Interviewer: The target is a methyltransferase FkbM domain-containing protein from Alphaproteobacteria, possibly just one domain of it.

Target sequence: MKAMRAILKAVLPGPADPIRIVDIGASPIDGDPPYAPLLAMGRAQVTGFEPDAAALAALNLKRGPAETYLPHAVGDGGRHILHICKAPGMTSLLEPNMPLLELFHGFGAWGRVIATEAVDTVRLDDVPEVRGVEYLKIDIQGGELMALQNAMQCLQTALLIHTEVEFLPMYVDQPLYADVDRFLRTQGFMIHRFAPLTSRAIKPLMIGNDPRAGFSQVLWADAVFVRDITRLDLMTADQLLRLAEILHDVYRSYDVSLHLLKAYDRRCGTACGDIYLQAVTARQPS

Starting binder, a minibinder of 88 residues: MSRKRLKQFKEFLDIFEEASKKGLSKEQLEEHRLAFKYFVRNVFPDDDELEEVLESDDYNMDSHRKVLRRMQRFAKDIEDNSEYLEDD

Predicted complex (target, then binder):
């Protein structure tokens, strides 16, 4: 993995500014974010959002010099009701959809609302610190479409969007994958991949005494959208390289990265794509 | 708790311990208290005594050290029973 990431770095033209990353719904303890490789290589500048003061304090204690965390709840700029759930990770601006949740082990208990709280939201487009965002990550438990609809200026610079999407409404009136996909297509994006799809077993089946074990019913995914690669004429030469970097380092999407590098080569009279292809497909020169 | 969450939790415990040795300003003490509340809420089983310390009106460096010690003990207990850790 590290050797493959080093390959693209060796192929790209000289020093470049870090990738501008925005992380809506940052978390201190739920694993490394997908963009962690870019941070580790000094190739990222991150602005994160976490409205919960306790979580924000934890983020700030561990943050590196390329990371800034803001206390805003991102939404439509309006005032909303936060539904605080028994399981903190299910807390949302939307009400849990109990009839659906009760089909699965654990979710009924985890999604029980134990308190409500008014929260003021900000529009992403009104936050100066996110200007020029290129990589947008969103995980805010049902508020993703609302955030995106209020981020249309940010979407003009964004090259890639990594967002949680649902296939069934875990929350009442929750926008689903189809709604997010339709909106992002109007904004010049296309679906690239899921990373990954998450399934759960429908009651009464329980696999290995594990309420989180999956079976046939898909519930959600992380979806990765990229700027429409059928319209590379709408991207600058620099944007081609930066999207290739993100796709290579974060997603191992070597075919799309090669495609972007070939477009860069045609535009700029370079040979980055051929060097990249040889390095990615060949273990050693023959 | 997964192995990855335990590893991240232990990284925070190292941060808390290092800062404790240097002493904390009033603002830093409050920031650390908030971070401890996050971990109590998200990592620990219900612990009324720990919650009472964190909600105390006179929260001080002795309070901070008590909470840190309790969290370090919990992490060690989880580690010593590592055959039950999950990968997520």
């Amino acid at each position: 993995m590290k050797a493959m990431r080093a390959i693209l770095k060796a192929v790209l033209p000289g020093p470049a500014d870090p990738i501008r990353i925005v992380d809506i719904g940052a978390s201190p303890i739920d694993g490394d974010p997908p963009y962690a490789p870019l941070l580790a290589m000094g190739r990222a500048q991150v602005t994160g959002f976490e409205p919960d003061a306790a979580a924000l304090a934890a983020l700030n204690l561990k943050r590196g010099p390329a990371e800034t965390y803001l206390p805003h709840a991102v939404g439509d700029g309006g005032r909303h009701i936060l539904h605080i759930c028994k399981a903190p990770g299910m807390t949302s601006l939307l009400e849990p959809n109990m009839p659906l949740l009760e089909l699965f082990h654990g979710f009924g208990a985890w999604g029980r609302v134990i308190a409500t709280e008014a929260v003021d939201t900000v529009r992403l487009d009104d936050v100066p610190e996110v200007r020029g965002v290129e990589y947008l990550k969103i995980d805010i438990q049902g508020g993703e479409l609302m955030a995106l609809q209020n981020a249309m200026q940010c979407l003009q610079t964004a090259l890639l969007i990594h967002t949680e999407v649902e296939f069934l409404p875990m929350y009442v009136d929750q926008p689903l994958y189809a709604d997010v996909d339709r909106f992002l297509r109007t904004q010049g994006f296309m679906i690239h991949r899921f990373a990954p799809l998450t399934s759960r077993a429908i009651k009464p089946l329980m696999i290995g005494n594990d309420p989180r074990a999956g079976f046939s019913q898909v519930l959600w995914a992380d979806a990765v959208f990229v700027r429409d690669i059928t319209r590379l004429d709408l991207m600058t030469a620099d944007q081609l390289l930066r999207l290739a970097e993100i796709l290579h380092d974060v997603y191992r999407s070597y075919d799309v990265s090669l495609h972007l590098l070939k477009a860069y080569d045609r535009r700029c009279g370079t040979a980055c794509g051929d060097i990249y292809l040889q390095a990615v497909t060949a273990r050693q020169p023959s | 708790m997964s192995r990855k969450r335990l590893k991240q939790f232990k990284e925070f415990l190292d941060i808390f311990e290092e800062a404790s040795k240097k002493g904390l300003s009033k603002e830093q003490l409050e920031e650390h208290r908030l971070a401890f509340k996050y971990f109590v809420r998200n990592v620990f089983p219900d612990d009324d005594e720990l919650e009472e310390v964190l909600e105390s009106d006179d929260y001080n460096m002795d309070s901070h050290r008590k909470v840190l010690r309790r969290m370090q003990r919990f992490a060690k207990d989880i580690e010593d029973n590592s055959e039950y850790l999950e990968d997520d």

Where do they meet?

Designer: Two binder helices lie against the target's loop from P28 to D32 and a helical stretch including A54, A57, A58, L61 and K62. All structures and outcomes here are computed predictions, not assay measurements. Each round makes substitutions in the parent sequence, the best binder so far.

Interviewer: The first round is Q8E+F16L+V43Y. Q8 touches target I29 and hydrogen-bonds to the G31 backbone, F16 meets L61, and V43 grazes I29. What does this do to predicted affinity?

Designer: Lowers it, so the parent stays. E8 still bonds to the target backbone, L16 keeps L61 and Y43 only grazes I29, but binder E11, E31 and F39 lose packing. An acid near target D30 and D32 may be unfavorable.

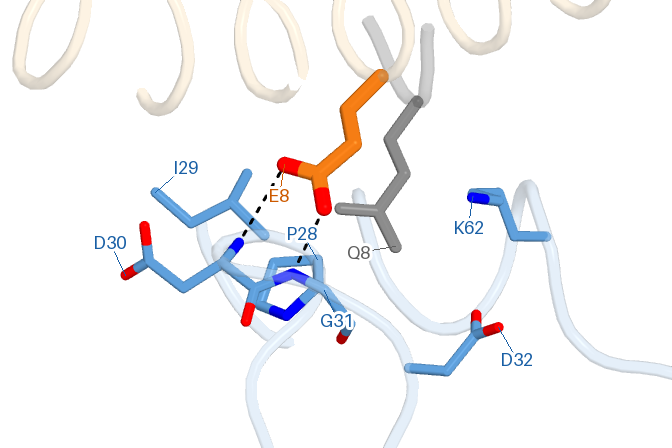
Q8E beside target I29, D30 and G31, with the old side chain gray, the new one orange and target residues blue. Here and below, any dashes link polar atoms that lie close in one sampled model; the text follows the consensus of the predictions, so the two can differ.

Interviewer: Take I15N+Y38P. I15 leans on target K62, while Y38 covers P28, I29, A54, A55 and A58. Is modelled binding lower or higher?

Designer: Far lower, with no reliable placement of the binder. Proline removes a broad ring and probably distorts the helix, while asparagine makes a nonpolar contact polar.

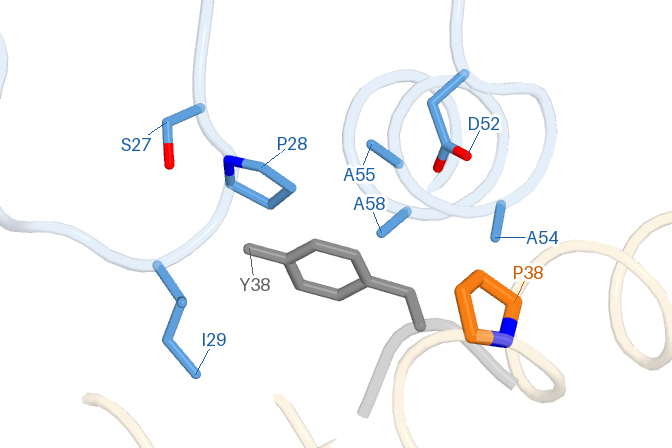
Y38P laid onto the parent's pose, near target P28, I29, A54 and A58.

Interviewer: Suppose F9M+Y38F+R41S is present. F9 brushes target I29, Y38 covers that same patch, and R41 touches P88 and forms a salt bridge with D52. Is the binder predicted to be poorer?

Designer: No, about as good, and the parent stays. F38 keeps the tyrosine's partners, M9 makes no lasting contact, S41 only skims P88, and binder L34 settles against A57. The hydroxyl and that salt bridge both seem dispensable.

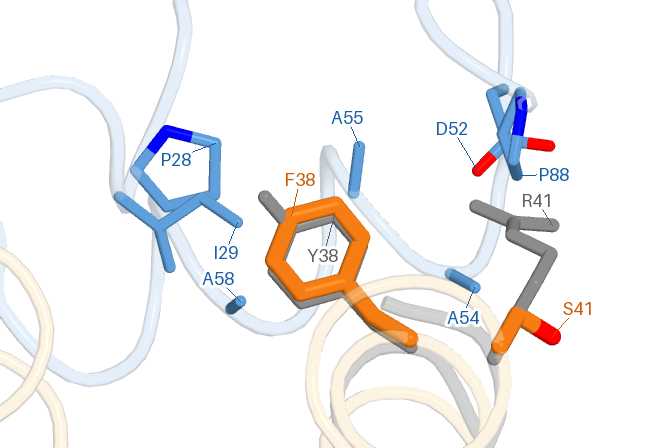
Y38F and R41S with target I29, D52, A58 and P88.

Interviewer: In Q8N+F9E+L34E, Q8 bonds to target G31, F9 brushes I29, and L34 lightly meets A53, A54 and A57. What's that likely to do to computed binding?

Designer: Diminish it greatly, leaving the pose uncertain. Charges replace greasy side chains near nonpolar target surface, which may be costly, and the shorter asparagine may miss the loop.

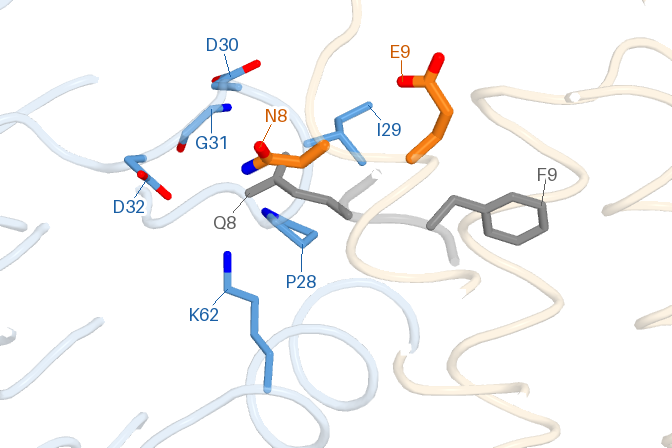
Q8N and F9E beside target P28 through D32.

Interviewer: Say we introduce F9L+L34E+F39Y. F9 and L34 have those light contacts, and F39 rests on target I29 and A58. Predicted gain, loss or no real change?

Designer: A large loss, again without a dependable pose. L34E is shared with the previous round, making it a suspect, though the added hydroxyl at 39 could also suit its nonpolar neighbors badly.

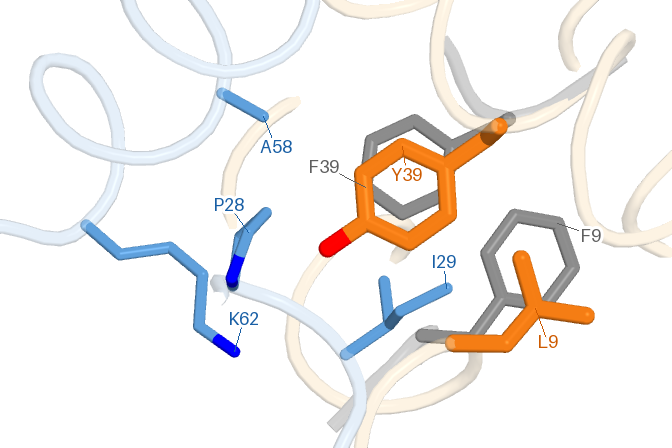
F39Y and F9L near target P28, I29 and A58.

Interviewer: With K4R+H32Y, the old residues touch target G31 and L61, respectively. What happens to predicted affinity?

Designer: It holds steady, and the parent is kept. R4 and Y32 keep the same partners, so the extra bulk apparently adds little.

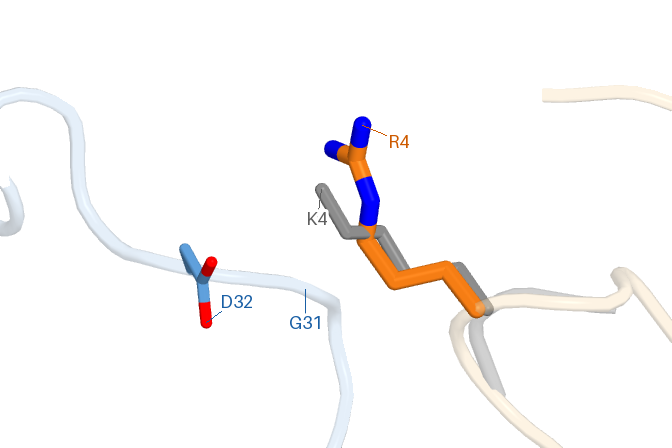
K4R beside target G31 and D32.

Interviewer: Consider K4S+F12D+A35F. K4 meets target G31, F12 spans P28, A58 and K62, and A35 sits against A57 and A58. Is binding expected to be lower or higher?

Designer: Much lower, with no trustworthy docking. Aspartate probably cannot replace the ring's nonpolar contacts, and phenylalanine may not fit where alanine lets the helices approach closely.

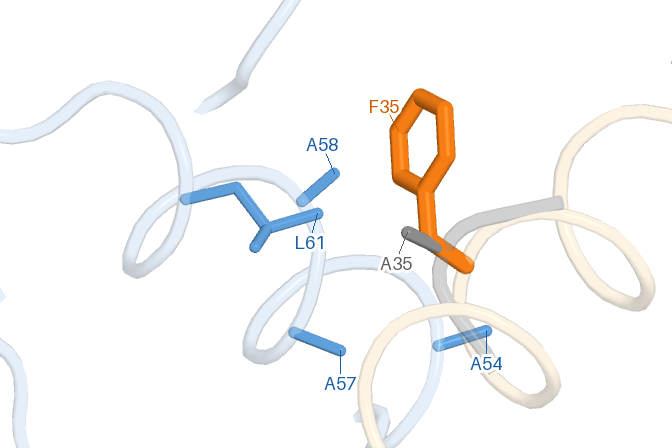
A35F laid onto the parent's pose, facing target A54, A57, A58 and L61.

Interviewer: Suppose we have Y38R+F39I, replacing neighboring rings that both touch target I29 and A58. Does the prediction show a poorer binder?

Designer: Yes, far poorer, and its position is unclear. Arginine brings charge to a nonpolar patch, and branched isoleucine may fill the ring's space badly.

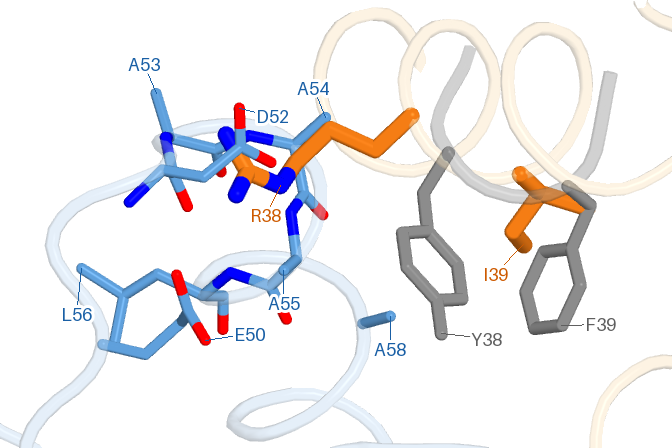
Y38R and F39I laid onto the parent's pose, near target D52, A54, A55 and A58.

Interviewer: For E11D+L34S, E11 forms a salt bridge with target K62, and L34 skims the alanines. What's the likely effect on modelled binding?

Designer: A steep decline. D11 has no persistent contact, presumably being too short to reach K62. S34 still skims the same alanines but offers less nonpolar surface.

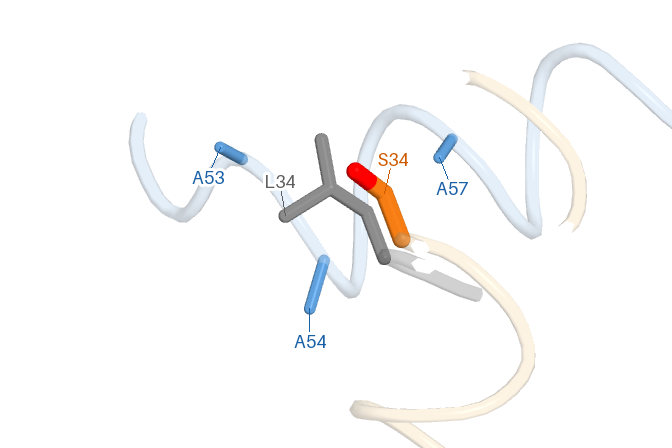
L34S opposite target A53, A54 and A57.

Interviewer: Say we make I15V+R41Q, where I15 touches target K62 and R41 meets D52 and P88. Computed gain, loss or no real change?

Designer: Loss. V15 only grazes L61 and K62, and Q41 drops the salt bridge and just brushes P88. Since the round with R41S loses that bridge without apparent cost, the shorter valine is the likelier cause.

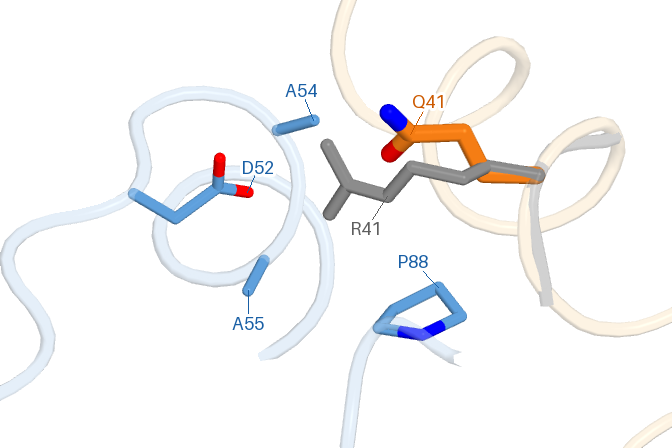
R41Q near target D52 and P88.

Interviewer: In R5K+Y38L, R5 pairs with target D30 and Y38 covers the patch around I29 and A58. What does that do to expected affinity?

Designer: Lowers it. K5 keeps the salt bridge, while L38 keeps the other partners but misses A58. A flat ring may cover this surface better than leucine.

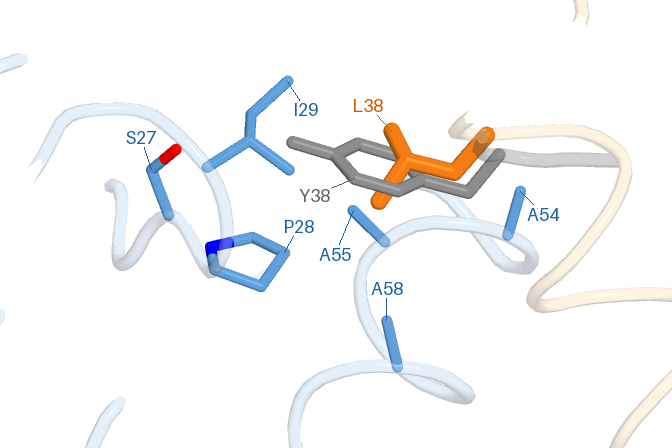
Y38L among target P28, I29, A54, A55 and A58.

Interviewer: Take F12E+Y38M+F39T. All these rings touch target A58 and part of the P28 and I29 loop segment. Is predicted binding lower or higher?

Designer: Far lower, and no convincing pose emerges. Much of the aromatic core probably goes at once, though the substitutions' effects cannot be separated.

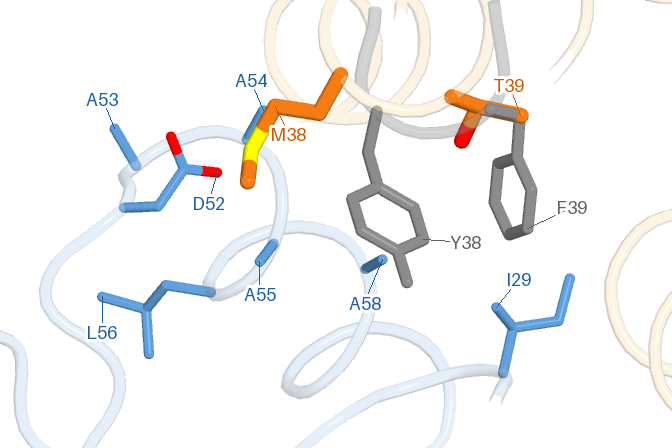
Y38M and F39T laid onto the parent's pose, near target I29, A54 and A58.

Interviewer: Suppose F12L+F16Y+L34V is present. F12 spans target P28, A58 and K62, F16 meets L61, and L34 skims the alanines. Is this a poorer binder in the model?

Designer: Yes, much poorer, with the docking unresolved. Even these mild changes may spoil a close fit. Every round replacing L34 so far fares very badly, although always alongside other substitutions.

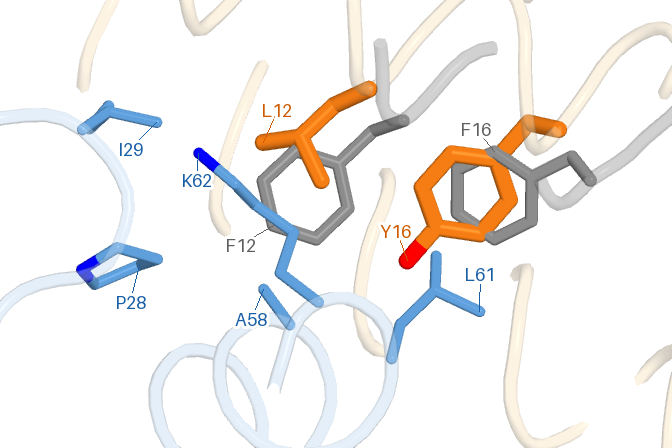
F12L and F16Y near target P28, A58, L61 and K62.

Interviewer: In Q8K+K37M, Q8 touches target I29 and G31, and K37 grazes A54. What's that likely to do to predicted binding?

Designer: Enhance it, and this becomes the parent sequence. K8 keeps I29 and G31 and trades the backbone hydrogen bond for a salt bridge with D32, despite lying near positive K62. M37 still only grazes A54. Binder R5 gains I29, Y38 loses A58, R41 loses D52 and P88, and E86 approaches the target's similarly charged D210. The new salt bridge plausibly drives the gain and fits the poorer rounds with E8 and N8, but K8 is never tried alone.

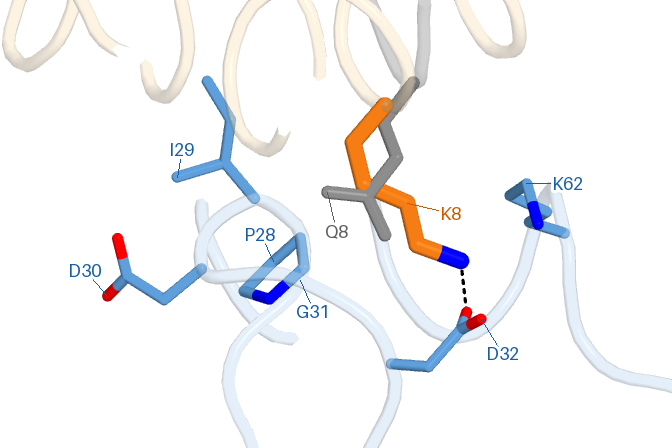
Q8K beside target I29, G31, D32 and K62.

Interviewer: Say we add E30K+S82P+D87N to that parent. None of the old residues has a lasting target contact. Predicted gain, loss or no real change?

Designer: Gain, and these carry forward too. N87 hydrogen-bonds to target D210, while K30 and P82 make no stable contact. Binder E86 no longer crowds D210, and K8 loses its packing against D32 but keeps the salt bridge. Removing negative charge near D210 may help, though the contacts don't reveal what K30 or P82 contributes.

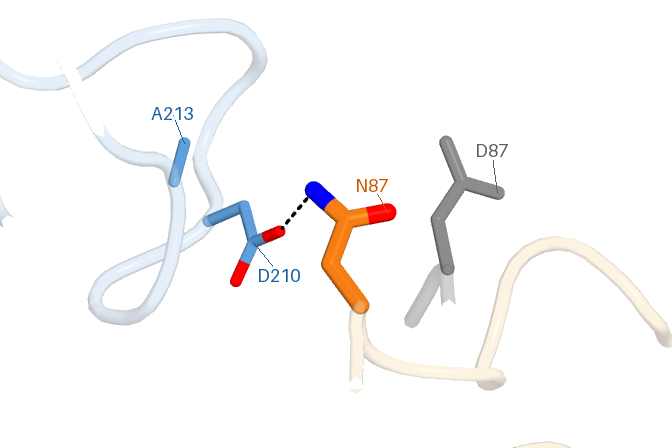
D87N near target D210 and A213, with the old binder laid onto the new pose.

Interviewer: Which design is best overall?

Designer: The one carrying Q8K+E30K+K37M+S82P+D87N, which is predicted to bind better than the start, with a confidently modelled interface.

Final sequence: MSRKRLKKFKEFLDIFEEASKKGLSKEQLKEHRLAFMYFVRNVFPDDDELEEVLESDDYNMDSHRKVLRRMQRFAKDIEDNPEYLEND

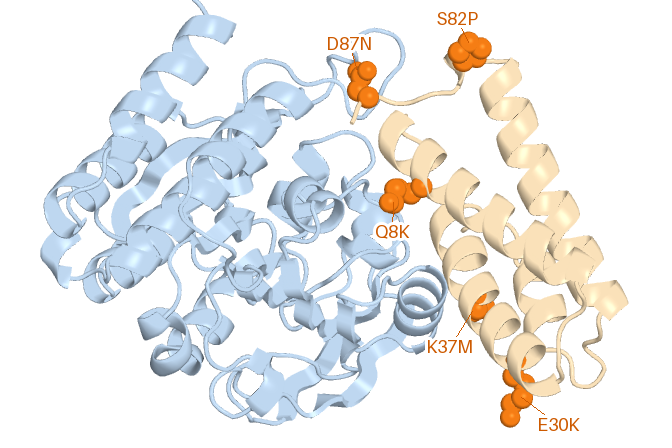
The final complex, with the target pale blue, the binder pale orange and side chains differing from the start as orange spheres.

Interviewer: What does this target want from a binder?

Designer: The predictions favor a closely fitted nonpolar core over target P28, I29, the alanines and L61. That means rings at binder positions 12, 16, 38 and 39, with either tyrosine or phenylalanine at 38, plus I15, L34 and a small residue at 35.

Around that core, they favor complementary charges. Binder R5, K7 and K8 face target D30 and D32, and E11 reaches K62. In the final model, binder D46 also pairs with target K86, binder E86 with target R212, and neutral N87 with target D210.

They disfavor charge or proline in the core, shorter side chains at 11, 15 and 34, bulk at 35 and an acid at 8. Every round combines substitutions, so each of these preferences is an inference.